# Substitutions in a minibinder against a Bacillota acetyltransferase

The target was an acetyltransferase from Bacillota, possibly a single domain of the full protein.

Target sequence: MTIRSARVSDAKDLLAIYAPYVEKTAITFEYTVPSLSEFEHRISHTLTKYPYLVYEEDAHILGYAYASTYKARAAYDWSCEVSIYVAEEARGRHIGTKLYEALESHLQAKGICNLLACITYPNDPSVQFHSQRGYQQVAHFKKIGYKGDKWHDIIWRQKRL

Starting binder, 63 residues: RTLVERLDEVLELLREGMEAAVEAFDAGDPDALKVHDELTDLSFATQERWMEERAKEEARNGQ

The two are predicted to dock like this:
Amino acid sequence: MTIRSARVSDAKDLLAIYAPYVEKTAITFEYTVPSLSEFEHRISHTLTKYPYLVYEEDAHILGYAYASTYKARAAYDWSCEVSIYVAEEARGRHIGTKLYEALESHLQAKGICNLLACITYPNDPSVQFHSQRGYQQVAHFKKIGYKGDKWHDIIWRQKRL
Amino acid sequence: RTLVERLDEVLELLREGMEAAVEAFDAGDPDALKVHDELTDLSFATQERWMEERAKEEARNGQ
Repeated sequence: MTIRSARVSDAKDLLAIYAPYVEKTAITFEYTVPSLSEFEHRISHTLTKYPYLVYEEDAHILGYAYASTYKARAAYDWSCEVSIYVAEEARGRHIGTKLYEALESHLQAKGICNLLACITYPNDPSVQFHSQRGYQQVAHFKKIGYKGDKWHDIIWRQKRL
Repeated sequence: RTLVERLDEVLELLREGMEAAVEAFDAGDPDALKVHDELTDLSFATQERWMEERAKEEARNGQ
């Protein structure tokens, strides 16, 4: 197995992991699976500022994790949002743990010290995963996003590096 | 200049190159994806080396 930086050429494979989450869940609040070109833009733009990592086994990408801007004002420059997606068939194999270990190491090396995860609530597996990684709940926003004919809550979880 | 400082300068140049490749990609240049991928690979390898060298400095300084 290898953890490496994502490449823009990985976009099709990453989108294949992401698309079921868009179509079948409220884990992401995106309504429509982005086009390949849009996903390529997201990867390429993220990589100019933040790590974007993939977990690869035998030339198959099984998960990815990346950071993004939390807020634009300069006082937030040492904070970021973190996101992770694991292929449905590859869950429960510690892929998320390995990806977050690598992502957090790269973020710490860049001087980032506040990591924020936005989690659709309820999501007991994600909450347990982030708790085991040392993230603590700092906010709960009720009925903040509408998807699938219902209102969803989010929680924010924070880790200081 | 230390090796850590030199690697940091290399990382900045690679970041600037990736920004230029993003601009070319946004403008529709089909070769920009390959250039971006190549710079990304080099940037990741350089970042890993920087982290290794930073850790050696910290160990020498009693951190």

The site comprised the target's N-terminal segment (Ile3 to Ser9), a helix running through Glu40 to Thr48, the strand residue Leu53, and a helical patch from Ser105 to Lys110. The binder's first helix lay against target Glu40 to Thr48, while its second reached across the site. All structures and changes in binding came from computation, not measurement. Each mutant was made from, and compared with, the best design so far, called the parent.

## Phe25Tyr + Gln47Thr + Met51Ile

Predicted affinity fell sharply. In the parent, binder Phe25 lay against target Glu40 and His41, while binder Gln47 grazed the Ser105 to Lys110 patch and Met51 rested on it. The mutant could not be placed reliably, so contacts could not explain the loss.

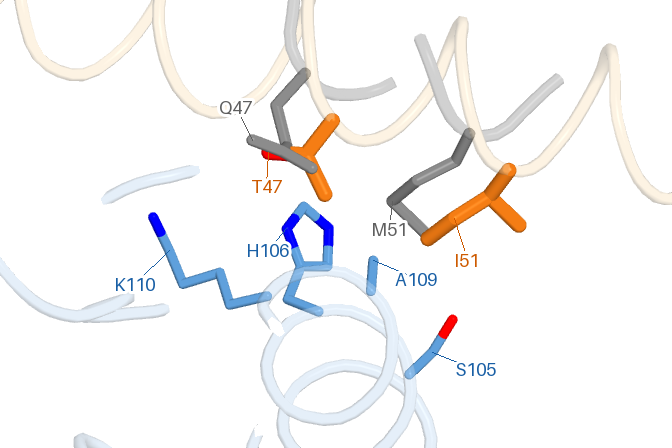
Met51Ile and Gln47Thr overlaid on the parent's pose near target Ser105, His106, Ala109 and Lys110, with old side chains gray, new ones orange and target residues blue. The close-ups each come from a single predicted structure, whose polar contacts are dashed; the text goes by what most predictions agree on, which may be fewer bonds.

## Met18Gln + Thr40Ile + Met51Val

This mutant was computed to be highly unfavorable. Binder Met18 had covered target Thr48, and binder Thr40 had met target Leu47. A polar residue at 18 and a shorter one at 51 may have reduced hydrophobic contact, but the pose was too uncertain to tell.

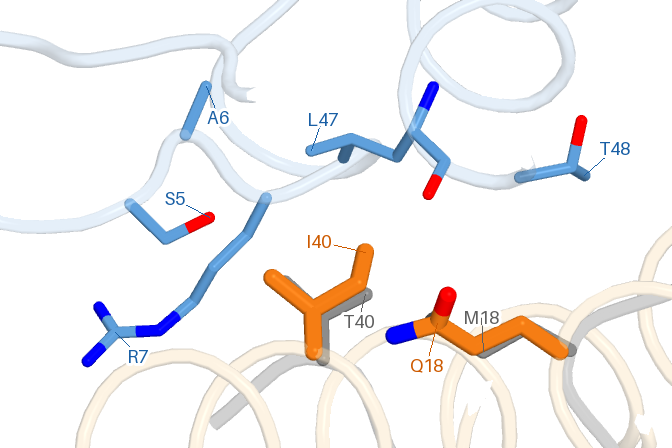
Thr40Ile and Met18Gln with target Arg7, Leu47 and Thr48.

## Phe25Val + Glu48Arg + Met51Ser

These substitutions were expected to hurt badly, and gave no dependable pose. Binder Glu48 had hydrogen-bonded to target His106; arginine reversed its charge and could not accept such a bond. Binder positions 25 and 51 also lost nonpolar bulk.

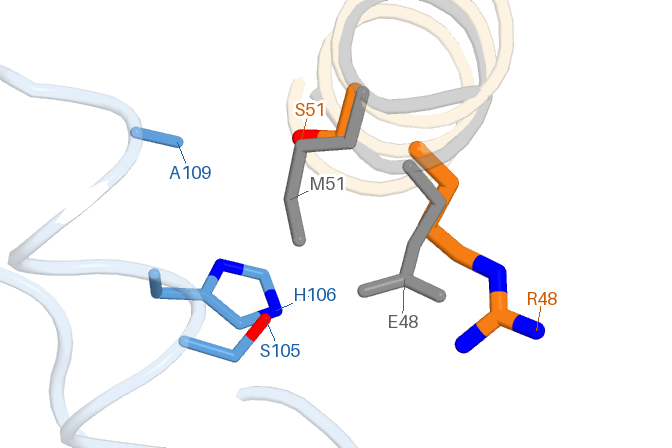
Met51Ser and Glu48Arg overlaid on the parent's pose beside target Ser105, His106 and Ala109.

## Asp37Glu + Thr40Tyr + Glu48Gln

Predicted affinity dropped steeply, leaving the binding mode unresolved. Binder Asp37 had hydrogen-bonded to target Ser9 and the backbone of Val8 and Ser9, a geometry that the longer glutamate might not reproduce. Added bulk at binder position 40 or lost charge at 48 could also have contributed.

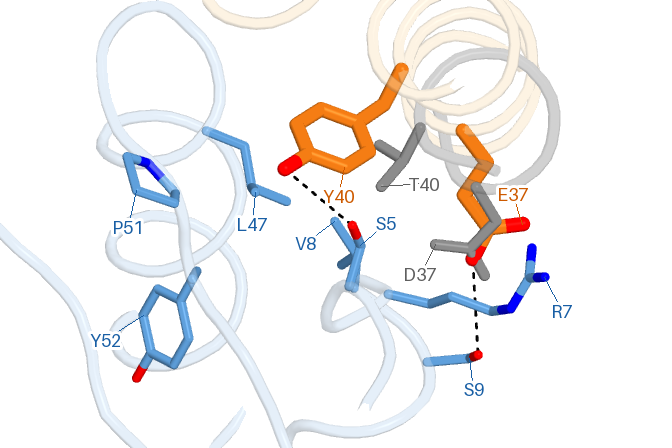
Thr40Tyr and Asp37Glu near target Arg7, Val8, Ser9 and Leu47.

## Glu19Ala + Leu33Tyr + Glu48Asp

The combination was predicted to be very harmful. Binder Glu19 had touched target Thr48, and binder Leu33 target Val8. Aspartate at binder position 48 kept the charge but may have fallen short of target His106, although no trustworthy pose was available to check.

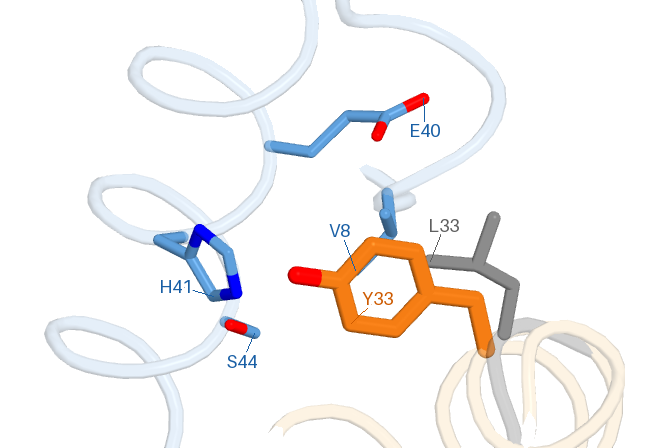
Leu33Tyr with target Val8, Glu40, His41 and Ser44.

## Glu19Asp + Asp37Gln + Asp41Leu

Binding was predicted to diminish greatly. The mutant, which could not be positioned with confidence, lacked both binder aspartates beside target Arg7. Leucine could not replace the salt bridge from binder Asp41 to that arginine, a plausible cost. The starting design remained the parent.

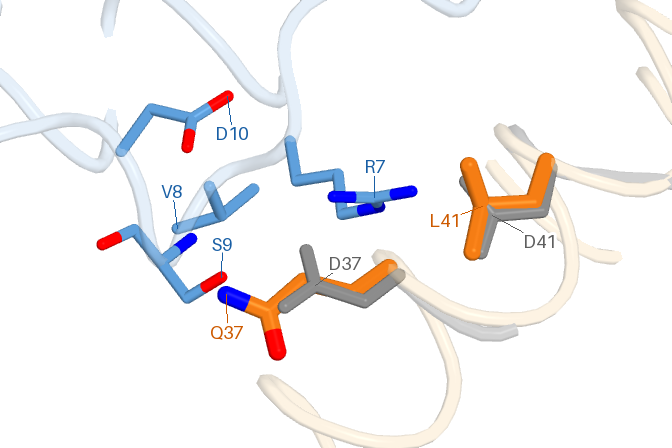
Asp37Gln and Asp41Leu overlaid on the parent's pose near target Arg7, Val8 and Ser9.

## Met18Ile + Glu19Val + Phe25Tyr

Predicted affinity rose. Binder Ile18 and Val19 kept their predecessors' contact with target Thr48, and binder Val22 joined them, forming a nonpolar cluster that plausibly suited the threonine's methyl group. Binder Tyr25 still lay against target Glu40 and His41, and added a hydrogen bond to Glu40. No single substitution could be credited, but tyrosine evidently did not doom the first mutant by itself. This design became the parent.

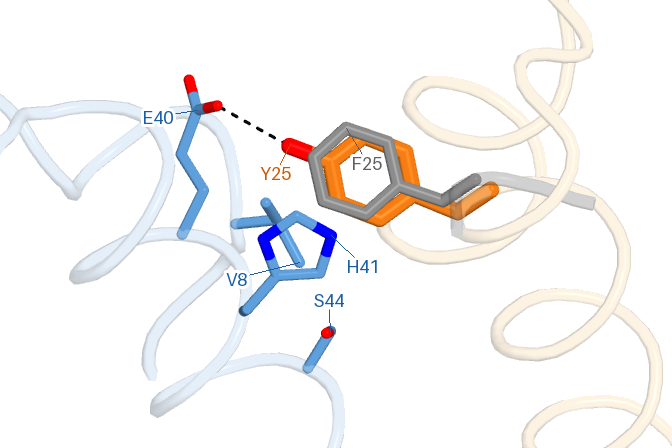
Phe25Tyr with target Glu40, His41 and Ser44.

## Val22Ala + Tyr25Trp + Phe44Leu

A large fall in affinity was predicted, with no reliable pose. Binder Phe44 had been surrounded by target Arg4, Ser5, Leu53 and His106, a space that leucine might fill poorly. The mutant also lost the binder's Tyr25 hydroxyl and trimmed Val22, which had touched target Ser44, His45 and Thr48.

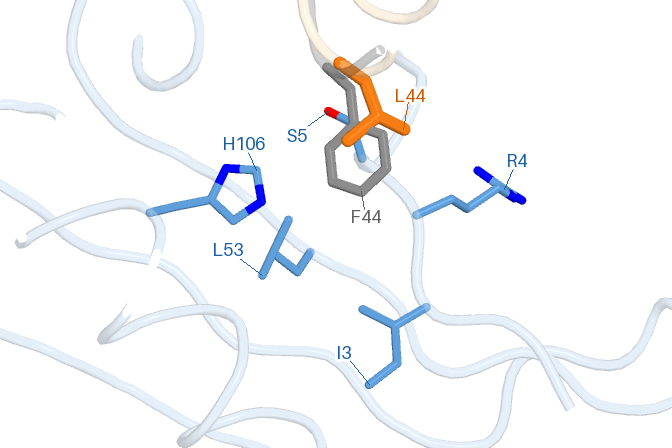
Phe44Leu overlaid on the parent's pose among target Ile3, Arg4, Ser5, Leu53 and His106.

## Val22Ala + Phe44Met + Met51Val

This set was also computed to be strongly unfavorable. Methionine at binder position 44 was hydrophobic but lacked the flat, rigid ring, and the other substitutions shortened contacting side chains. An uncertain pose left the cause open.

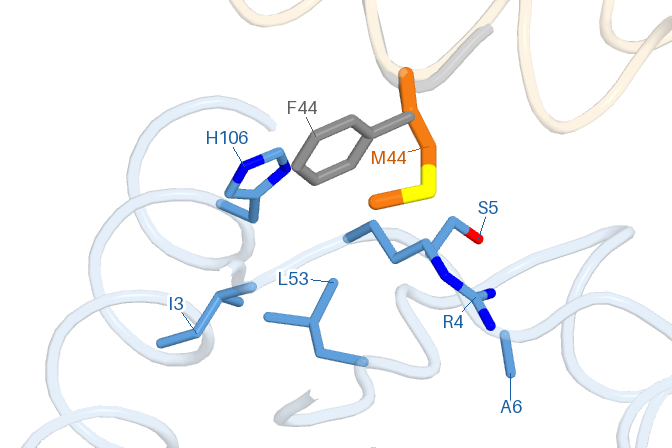
Phe44Met overlaid on the parent's pose near target Arg4, Ser5, Leu53 and His106.

## Leu33Phe + Ser43Glu + Met51Ile

The mutant was predicted to boost binding. Binder Phe33 extended leucine's contact with target Val8 to Glu40 and Ser44. Binder Ile51 lay on target Ser105, His106 and Ala109, where methionine had most recently met only the last two. Binder Glu43 brushed target Ser5 and Lys110, whereas serine had made no lasting contact, and binder Phe44 now reached target Ile3.

Broader packing may have outweighed the loss of hydrogen bonds from binder Tyr25 and His36, and a new like-charge approach of binder Arg15 to target Lys110. All three substitutions were carried forward.

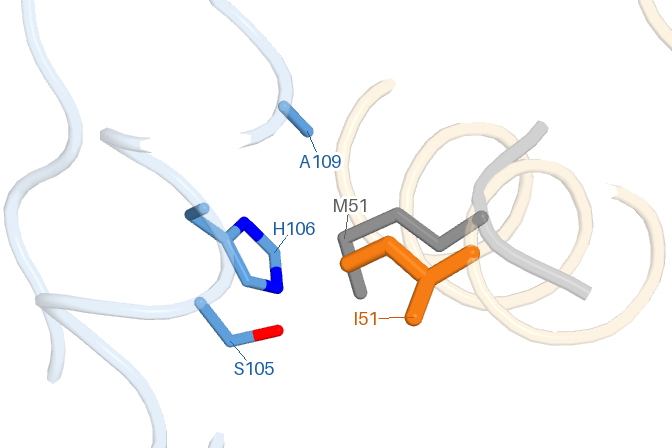
Met51Ile against target Ser105, His106 and Ala109.

## His36Ala + Phe44Met + Glu48Val

Predicted affinity fell far below the parent's, and no credible pose emerged. Binder His36 had spanned target Val8, Ser44 and Leu47, which alanine was probably too small to do. The binder also gave up the Phe44 ring and the Glu48 hydrogen bond, both at target His106.

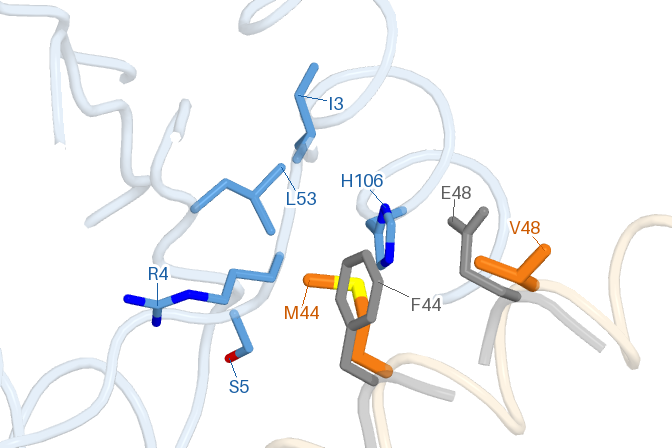
Phe44Met and Glu48Val near target Ile3, Arg4, Ser5, Leu53 and His106.

## Phe33Val + Trp50Thr + Ile51Tyr

These changes were expected to hurt considerably. Binder Val33 reached only target Val8, and binder Thr50 lost tryptophan's contact with target Ala109. Binder Tyr51 hydrogen-bonded to target Ser105 but left His106 and Ala109, while binder His36 parted from target Leu47. Even with the bond from binder Tyr25 to target Glu40 restored, the hydrogen bonds apparently did not repay the lost packing.

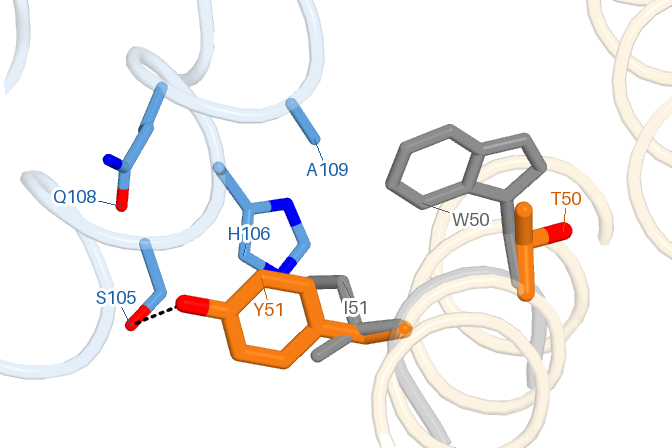
Ile51Tyr and Trp50Thr beside target Ser105, His106 and Ala109.

## Val22Ala + Phe33Lys + Trp50His

The trio was predicted to be helpful and became the new parent. Binder Lys33 kept the contact with target Val8 and formed a salt bridge with Glu40, suiting a spot that was both nonpolar and acidic. Binder Tyr25 regained its hydrogen bond to target Glu40, and binder His36 bonded to the side chain and backbone of target Ser44.

Binder Ala22 only grazed the target and His50 made no persistent contact, so the larger residues there seemed dispensable. This shifted suspicion for the earlier losses involving Val22Ala toward its companions.

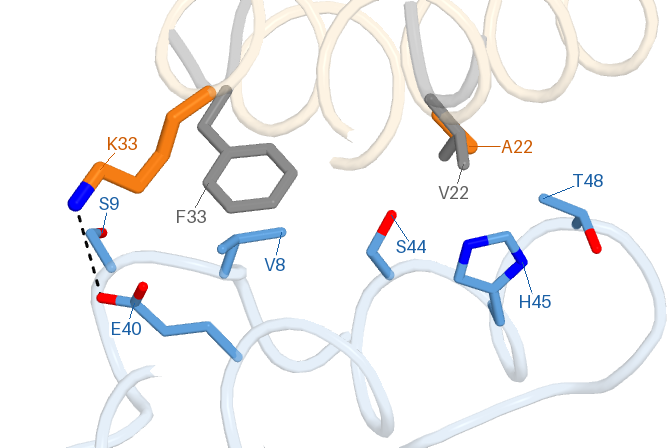
Phe33Lys and Val22Ala with target Val8, Glu40, Ser44 and Thr48.

## Asp37Asn + Asp41Gly + Ile51Leu

Predicted affinity declined steeply. Binder Asn37 kept the backbone hydrogen bond to target Val8 but lost the bonding to Ser9. Binder Gly41 abolished the salt bridge with target Arg7 and may have loosened the helix. Binder Leu51 touched target Ser105 instead of His106 and Ala109.

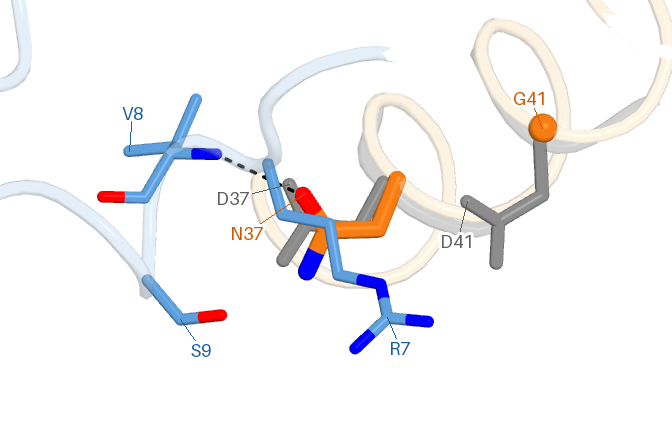
Asp37Asn and Asp41Gly near target Arg7, Val8 and Ser9.

## Val19His + Ala22Leu + Asp41Ala

This mutant was computed to be much less favorable. Larger binder residues at 19 and 22 may have crowded the target helix around Thr48, and alanine again removed the charge facing target Arg7. With the pose in doubt, neither explanation could be confirmed.

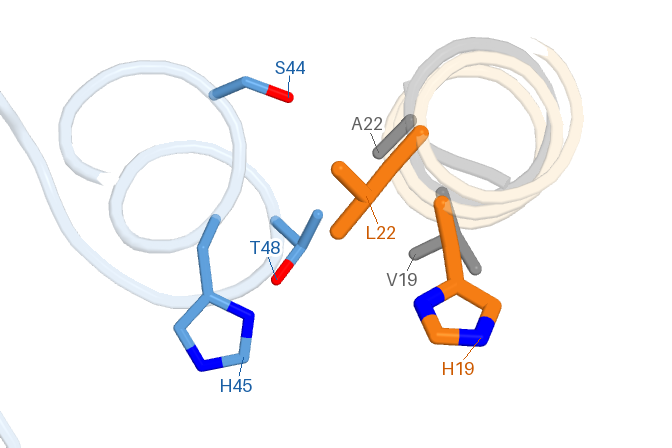
Ala22Leu and Val19His beside target Ser44, His45 and Thr48.

## Phe44Leu + Gln47Asn + Ile51Thr

The substitutions were predicted to diminish binding severely. All three original binder residues had lain against target His106, and each replacement was smaller. The histidine may have been left poorly covered, though the mutant had no well-defined pose.

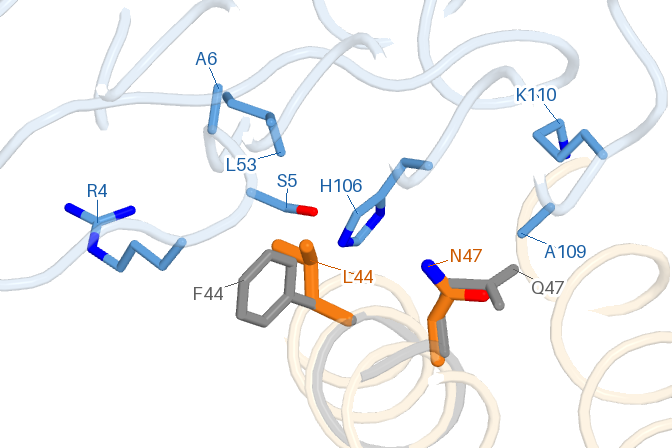
Phe44Leu and Gln47Asn overlaid on the parent's pose near target Leu53, His106, Ala109 and Lys110.

## Lys33Tyr + Phe44Leu + Glu48Tyr

A major loss of affinity was predicted, again without a usable pose. The binder no longer had the lysine for target Glu40 or the glutamate for target His106. Every mutant carrying Phe44Leu had fared badly, though always alongside other substitutions.

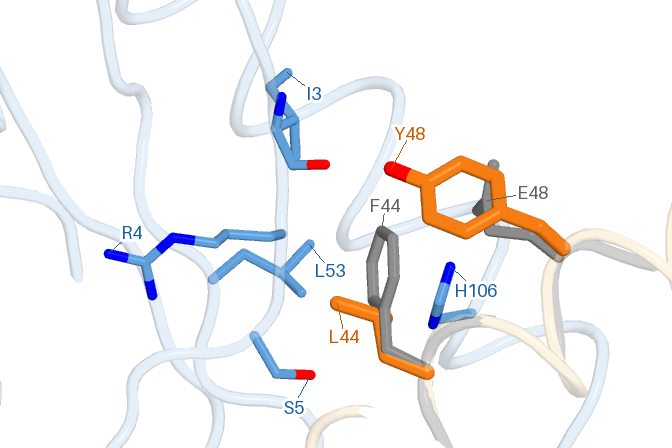
Phe44Leu and Glu48Tyr overlaid on the parent's pose near target Arg4, Ser5, Leu53 and His106.

## Arg15Lys + Asp37Thr + Phe44Trp

This combination was expected to be very harmful. Binder Lys15 escaped the like-charge contact with target Lys110, but binder Thr37 lost the hydrogen bonds to target Val8 and Ser9. Binder Trp44 retained phenylalanine's neighbors except target Ser5, and binder His36 lost its bond to the target Ser44 side chain. The lost hydrogen bonds were a plausible cause, so tryptophan's own effect remained unclear.

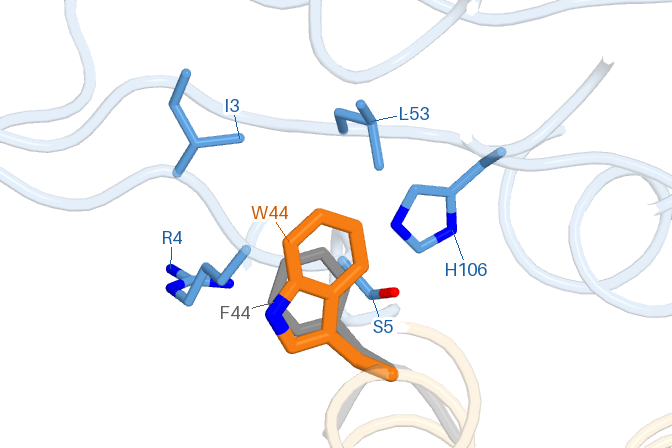
Phe44Trp among target Ile3, Arg4, Ser5, Leu53 and His106.

## Overall best design and the target's preferences

The best design carried Met18Ile + Glu19Val + Val22Ala + Phe25Tyr + Leu33Lys + Ser43Glu + Trp50His + Met51Ile. Its interface was modelled with confidence, and its predicted affinity was far above that of the start.

Final sequence: RTLVERLDEVLELLREGIVAAAEAYDAGDPDAKKVHDELTDLEFATQERHIEERAKEEARNGQ

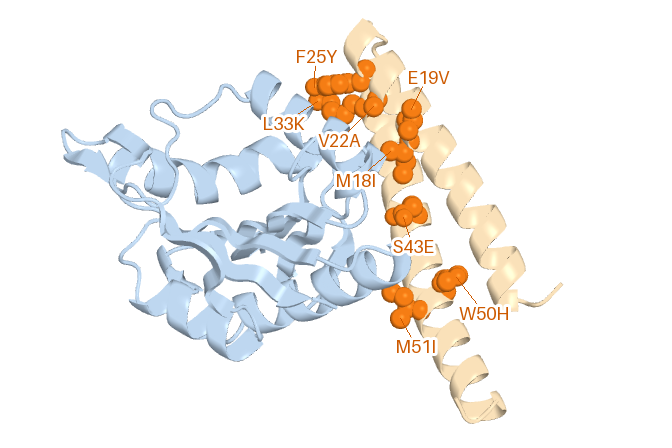
The final complex, with the target pale blue, the binder pale orange and side chains that differ from the start as orange spheres.

Because substitutions came in groups, preferences at single positions were inferred. The predictions favored keeping binder Phe44 against target Ile3 to Ser5, Leu53 and His106. They also favored binder Asp37 for the target Val8 and Ser9 backbone, binder Asp41 for target Arg7, and binder Glu48 for target His106. Every mutant altering one of these was computed to be far worse, even when the replacement was chemically similar.

Along the target's Glu40 to Thr48 helix, the predictions favored binder Tyr25 and Lys33 as partners for Glu40, binder His36 for Ser44, and binder Thr40 against Leu47. Branched nonpolar residues suited binder positions 18 and 19 over target Thr48, as did isoleucine at 51 over target His106 and Ala109, while positions 22 and 50 tolerated smaller side chains. The changes to avoid, on these predictions, were replacing the Phe44 ring, neutralizing or resizing the acids at 37, 41 and 48, and giving up packing at 51 for a polar side chain.